The target is the SecDF P1 head subdomain domain-containing protein from the Rhizobium/Agrobacterium group.

Target sequence: MFGETSQQGSVLVRLDRERAQAFAKFTRDHLQKPINILIDGEVSATRVIRDPVVSGSFPISGLASAKAADALSARLASGRSVLTVAPAD

Starting binder sequence: EELTLNVIEVFSFRRYEYEDDDYRYYKLVFKDNNGNYYIFYVKQRKDDPNLPDFFDRVFEYVQ

Every structure and outcome here comes from computational prediction, and none has been confirmed by experiment.

## Design 1

The predicted binding outlook for L3M/E9Y/V10Q/R15K is far worse than for the starting design, our first incumbent. The variant cannot be placed reliably, so we reason from what it replaces. Binder Leu3 sits against the target's Ala22, Phe23, Phe26 and Val85, Glu9 forms a salt bridge with target Arg14, and Val10 meets a largely nonpolar patch. Tyrosine cannot keep that salt bridge, but any of the swaps could share the blame.

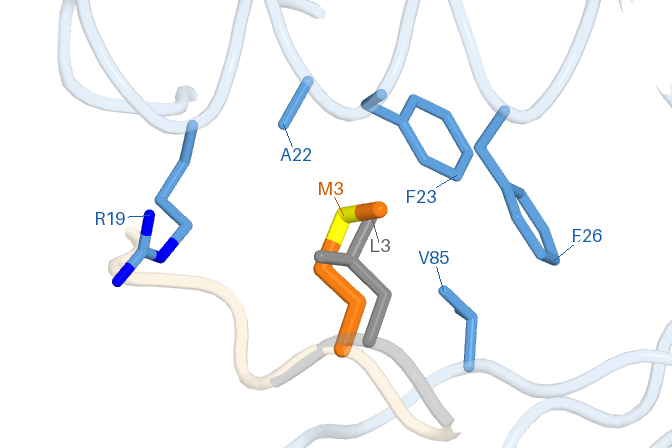
L3M near target Ala22, Phe23, Phe26 and Val85, with the old side chain gray, the new one orange and target residues blue. The close-ups each come from a single predicted structure, whose polar contacts are dashed; the text follows the consensus of the predictions, so the two can differ.

## Design 2

S12H/R15I/E19Y/D56N is modelled as a much worse binder, and its position on the target is uncertain. In the incumbent, Ser12 fits against the target helix at Ala69 and Asp70 and hydrogen-bonds to the latter. A histidine ring may be too large there. Binder Arg15 and Glu19 have little contact to lose, and Asp56 lies near a like charge, target Asp51.

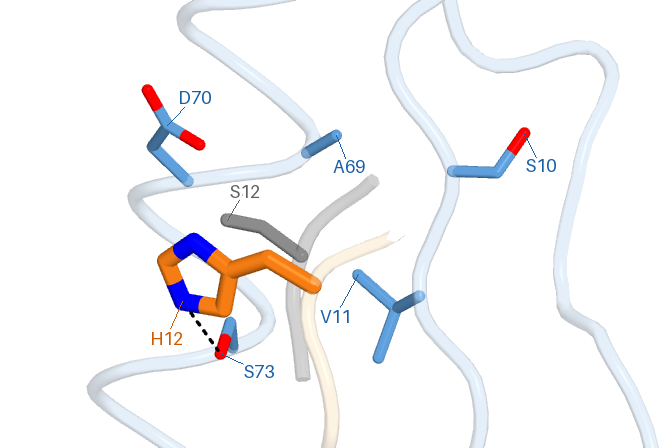
S12H beside target Ala69, Asp70 and Ser73.

## Design 3

Relative to the incumbent, L3W/I8Y/R14M is predicted to bind far more weakly. No dependable complex emerges. Binder Ile8 lies over target Arg14, Leu15 and Asp16, with its backbone paired to Arg14. Tyrosine gives up the β-branching that suits a strand, while tryptophan adds considerable bulk at position 3. Either could matter, as could replacing binder Arg14, which rests against target Ala66.

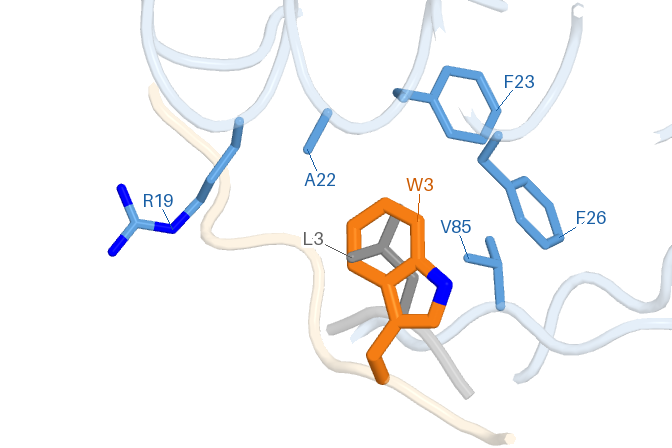
L3W among target Ala22, Phe23, Phe26 and Val85.

## Design 4

With V10I/E17R/F59L, predicted binding suffers. Binder Ile10 keeps valine's contacts with target Ser73, Leu76 and Ala77 but loses Val13. In the binder's helix, Leu59 still meets target Leu12 and Ser57 and trades Ser55 for Arg14, while binder Arg17 only grazes the target. Modest changes of shape at positions 10 and 59 may be enough to loosen the fit.

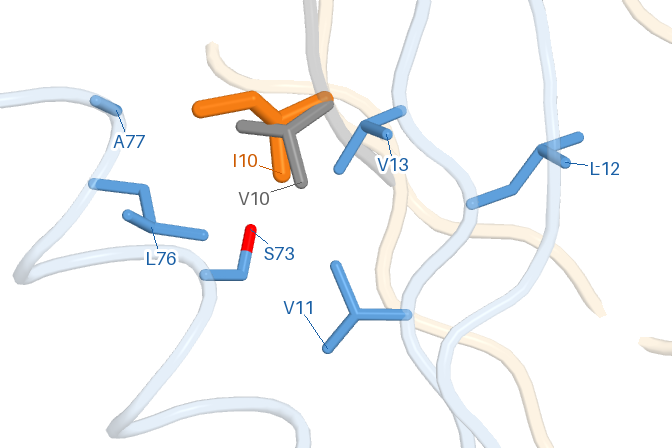
V10I near target Val13, Ser73, Leu76 and Ala77.

## Design 5

Given I8D/F13G/D56R, the variant is expected to fall far short of the incumbent. Its binding mode is unresolved. Binder Phe13 pairs its backbone with target Ser10 and covers Val11, Leu12 and Pro59. Glycine removes that cover and makes the strand more flexible. Aspartate at binder position 8 also brings a negative charge toward target Asp16. Both costs could outweigh any benefit from reversing the charge near target Asp51.

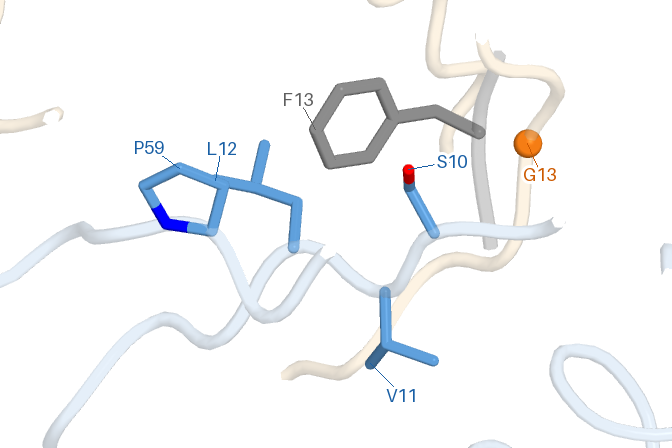
F13G beside target Ser10, Val11, Leu12 and Pro59.

## Design 6

For E2F/L3F/E9Y/F11A, the computed outlook is a large loss of binding, with no trustworthy placement. Binder Glu2 only skims the target, and Phe11 binds target Leu12 through its backbone, which alanine could in principle still do. As in design 1, Leu3 is replaced and the salt bridge to target Arg14 is removed. The repetition makes both suspects without separating them.

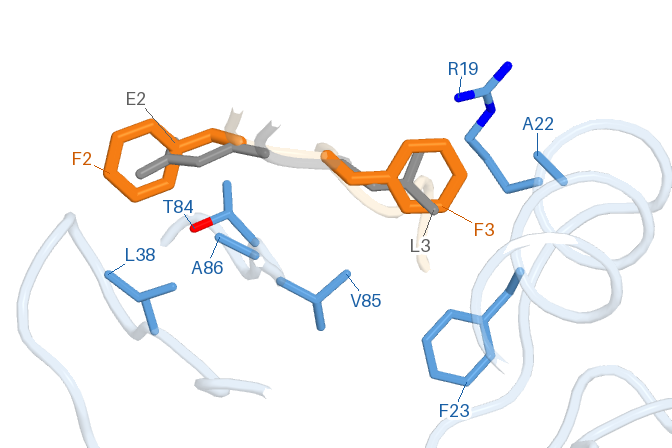
L3F and E2F near target Ala22, Phe23, Thr84, Val85 and Ala86.

## Design 7

L3Y/V10N/Y16N is predicted to be a roughly neutral change, and the incumbent stays. Binder Tyr3 keeps the backbone hydrogen bond to target Val85 and the contact with Phe26, so an aromatic ring can be accommodated here. Binder Asn10 lies against target Val11 and Val13 and hydrogen-bonds to both the side chain and backbone of Ser73. These polar gains may offset the reduced packing at position 3 and the lost contacts with target Thr5 and Ala66.

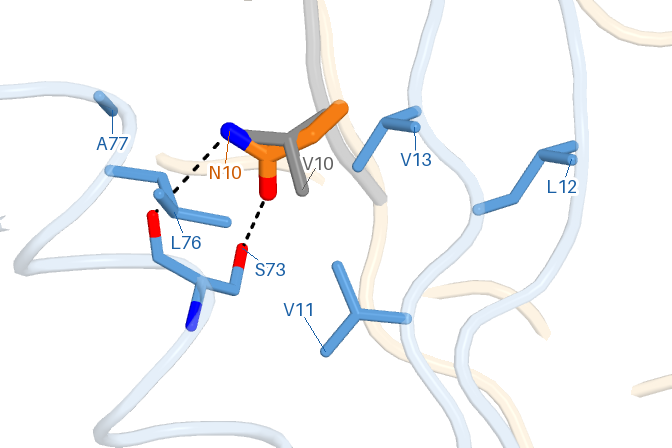
V10N near target Val11, Val13 and Ser73.

## Design 8

Compared with the incumbent, V10H/E17D/D53P is expected to bind much more poorly. The prediction settles on no clear arrangement. Binder position 10 lies between a target strand and helix, where histidine, like glutamine earlier, may need more room than valine or asparagine. Binder residues 17 and 53 hardly reach the target, but proline at 53 could disturb the binder's own helix.

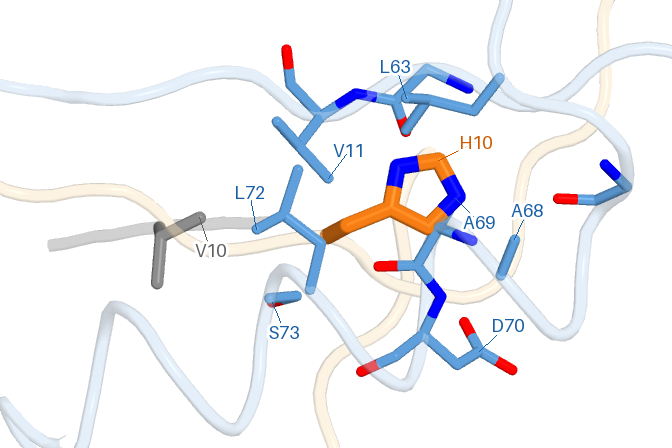
V10H, with the variant laid onto the earlier design's pose, near target Val11, Ala69, Asp70 and Ser73.

## Design 9

With E1S/I8V/Y18E/V42E, predicted binding improves, and this design becomes the incumbent. Binder Val8 preserves isoleucine's backbone pairing and its contacts with target Arg14, Leu15 and Asp16. Binder Glu18 stays against target Met1 and Phe2 and adds hydrogen bonds to their backbone, which a carboxylate is well suited to accept. That is the most visible gain, though it is not tested alone. Binder Ser1 remains peripheral, and Glu42 makes no lasting target contact.

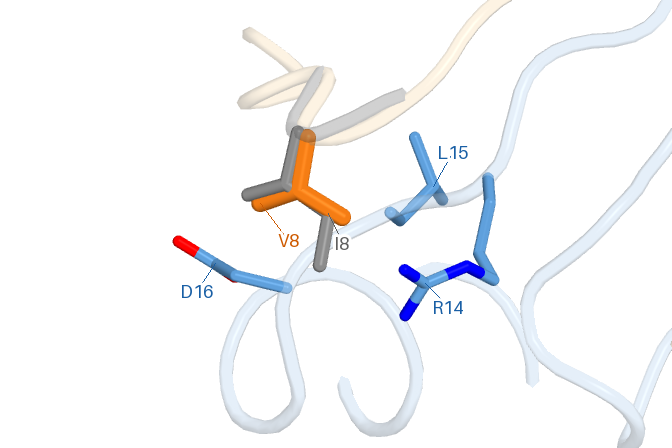
I8V against target Arg14, Leu15 and Asp16.

## Design 10

Given F11L/R14K/N33I, the variant is expected to surpass the incumbent, and all three swaps carry forward. Binder Leu11 retains the backbone pairing with target Leu12. At binder position 14, lysine leaves target Ala66 and hydrogen-bonds to the backbone of Ser6. Binder Ile33 exchanges hydrogen bonds to target Ser73 and Ala74 for nonpolar contact with Ala77. The new contacts may outweigh the losses, which include binder Val10's hold on target Val13 and Leu76.

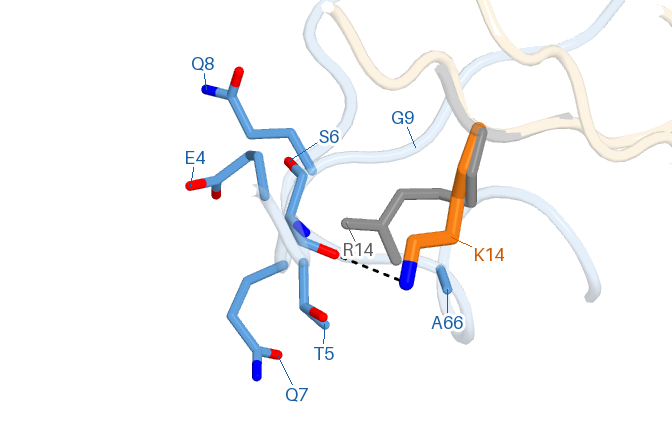
R14K near target Thr5, Ser6, Gln7 and Ala66.

## Design 11

The predicted outlook for K27E/D53E/F55R is much weaker binding. Where the variant sits is unclear. In the incumbent, Phe55 covers target Leu12 and Pro59, a nonpolar surface that offers little to arginine's charge. Binder Lys27 lies against target Phe2, and reversing its charge may cost something too. Binder Asp53 has only a glancing contact to lose.

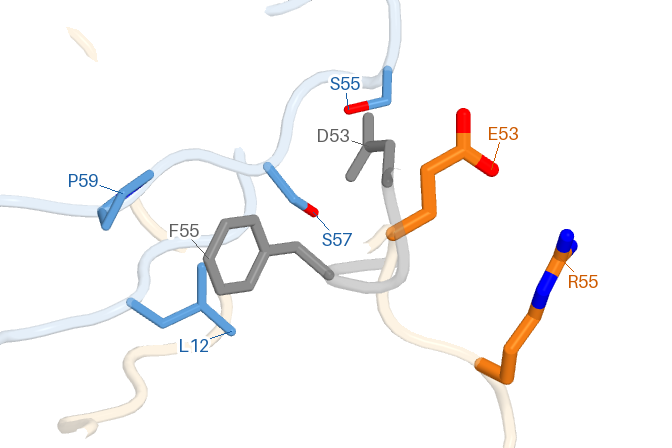
F55R and D53E, with the variant laid onto the earlier design's pose, near target Leu12, Ser55, Ser57 and Pro59.

## Design 12

L3V/L5W/F13M is modelled as a far poorer binder, for which no credible complex is found. Binder Leu5 nestles among target Leu15, Phe23, Phe58, Leu83 and Val85, and tryptophan may overfill this pocket. Valine shortens the reach of binder position 3, and methionine removes the ring over target Pro59. All three swaps are hydrophobic, which suggests that shape matters as well as polarity.

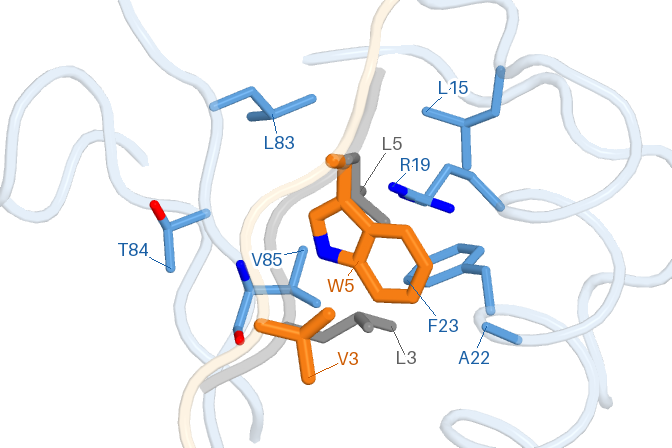
L5W and L3V among target Leu15, Ala22, Phe23, Leu83 and Val85.

## Design 13

Relative to the incumbent, L11F/K14Y/Y26F is predicted to bind worse. Binder Phe11 keeps the same backbone pairing, and position 26 loses only a faint contact. Binder Tyr14 abandons target Ser6, lying instead against Ala66 and hydrogen-bonding to Asp70. Nearby, binder Ser12 gains a hydrogen bond to target Ser73 but loses Ala69, and binder Phe13 loses target Val11 and Pro59. The added hydrogen bonds apparently do not repay what is lost.

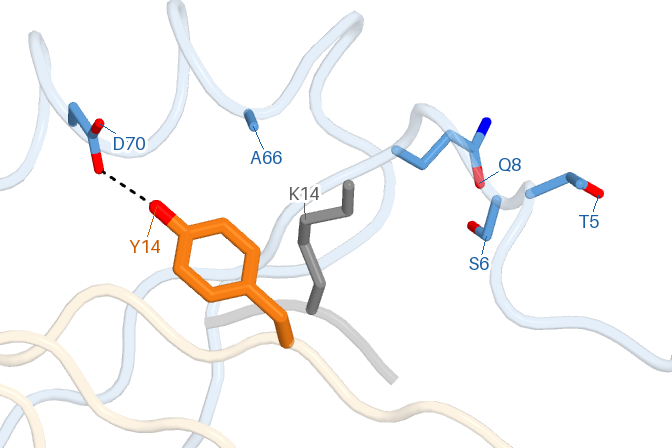
K14Y near target Ser6, Ala66 and Asp70.

## Design 14

With V8N/K27M/D53N, predicted binding suffers severely, and the variant finds no well-defined position. Asparagine is less suited to a strand than binder Val8 and may weaken the pairing with target Arg14. This fits the pattern at position 8, where only designs with isoleucine or valine hold together. However, this design also replaces binder Lys27, beside target Phe2, as design 11 does.

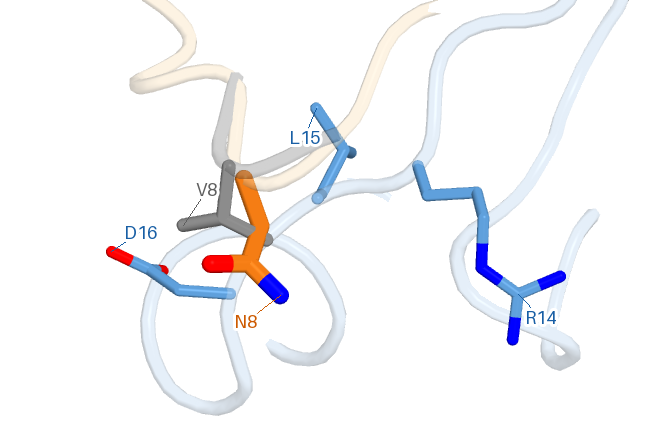
V8N beside target Arg14, Leu15 and Asp16.

## Design 15

Given N6S/P52D/D56A, the variant is expected to outperform the incumbent, and it takes over. Binder Ser6 gives up asparagine's side-chain hydrogen bond to target Asp16 but keeps the backbone pairing and the contact with Arg19. Binder Asp52 hydrogen-bonds to the side chain and backbone of target Ser55, where proline made no lasting contact. Binder Ala56 touches the target only lightly, but alanine generally favors a helix. The new bonds to Ser55 are a plausible, unisolated source of the gain.

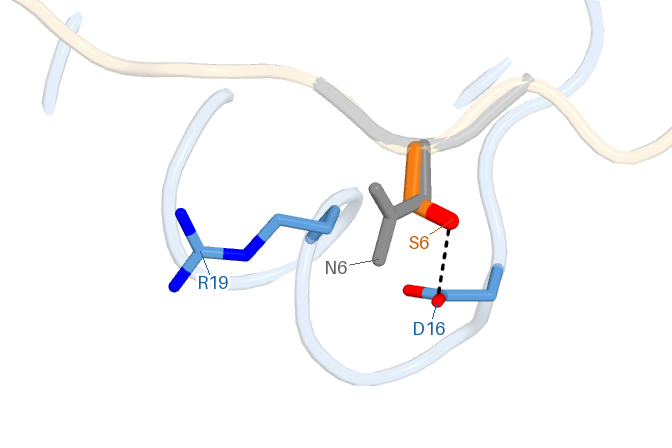
N6S near target Asp16 and Arg19.

## Design 16

For V7L/E9L/E18W, the computed outlook is a steep drop in binding. The binder adopts a different pose. Its Leu7 now pairs with target Arg14, formerly Glu9's partner, and its Leu9 pairs with target Leu12, so the strand has slipped by two residues. The salt bridge is gone, and binder Trp18 loses the hold on target Met1 and Phe2. Those polar contacts may help to fix the strand's register.

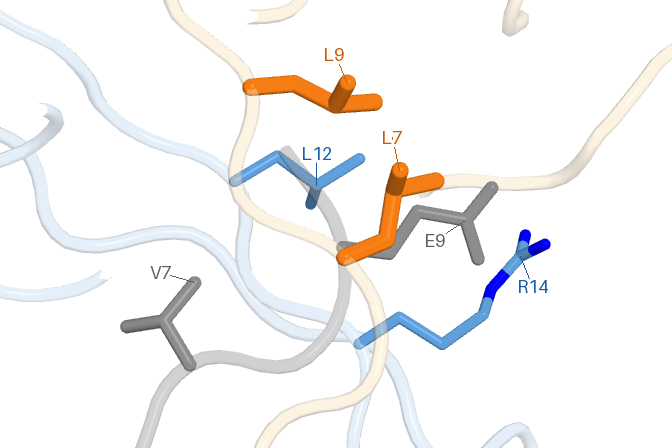
V7L and E9L near target Leu12 and Arg14, with the old binder laid onto the new pose.

## The resulting binder

The best overall is design 15, which combines the swaps of designs 9, 10 and 15. It is predicted to bind far better than the starting design, with a confidently modelled interface.

Final sequence: SELTLSVVEVLSFKRYEEEDDDYRYYKLVFKDINGNYYIFYEKQRKDDPNLDDFFARVFEYVQ

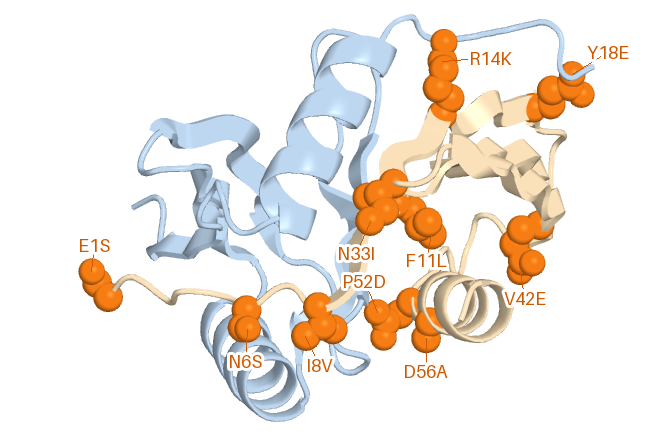
The final complex, with the target pale blue, the binder pale orange and side chains that differ from the start as orange spheres.

## What the target wants

The predictions favor a binder that extends the target's sheet, pairing binder residues 6, 8, 9, 11 and 13 with target Asp16, Arg14, Leu12 and Ser10. Along this stretch they favor a β-branched residue at 8, glutamate at 9 facing target Arg14, compact side chains at 10 and 12, and phenylalanine at 13. Just before it, binder Leu3 and Leu5 occupy the hydrophobic surface around target Phe23 and Val85, although position 3 also takes tyrosine in one design. From the binder's helix, Phe55 and Phe59 cover target Leu12.

At the edges, the favored designs offer hydrogen-bonding side chains: binder Lys14 to target Ser6, Glu18 to the backbone of target Met1 and Phe2, and Asp52 to target Ser55. Binder Lys31 forms a salt bridge with target Asp70.

The predictions disfavor designs with large rings at binder positions 5, 10 or 12, polar residues at 8, a charge at 55, or replacements for Glu9 or Phe13. Because every design changes several residues together, these preferences remain inferences about each position.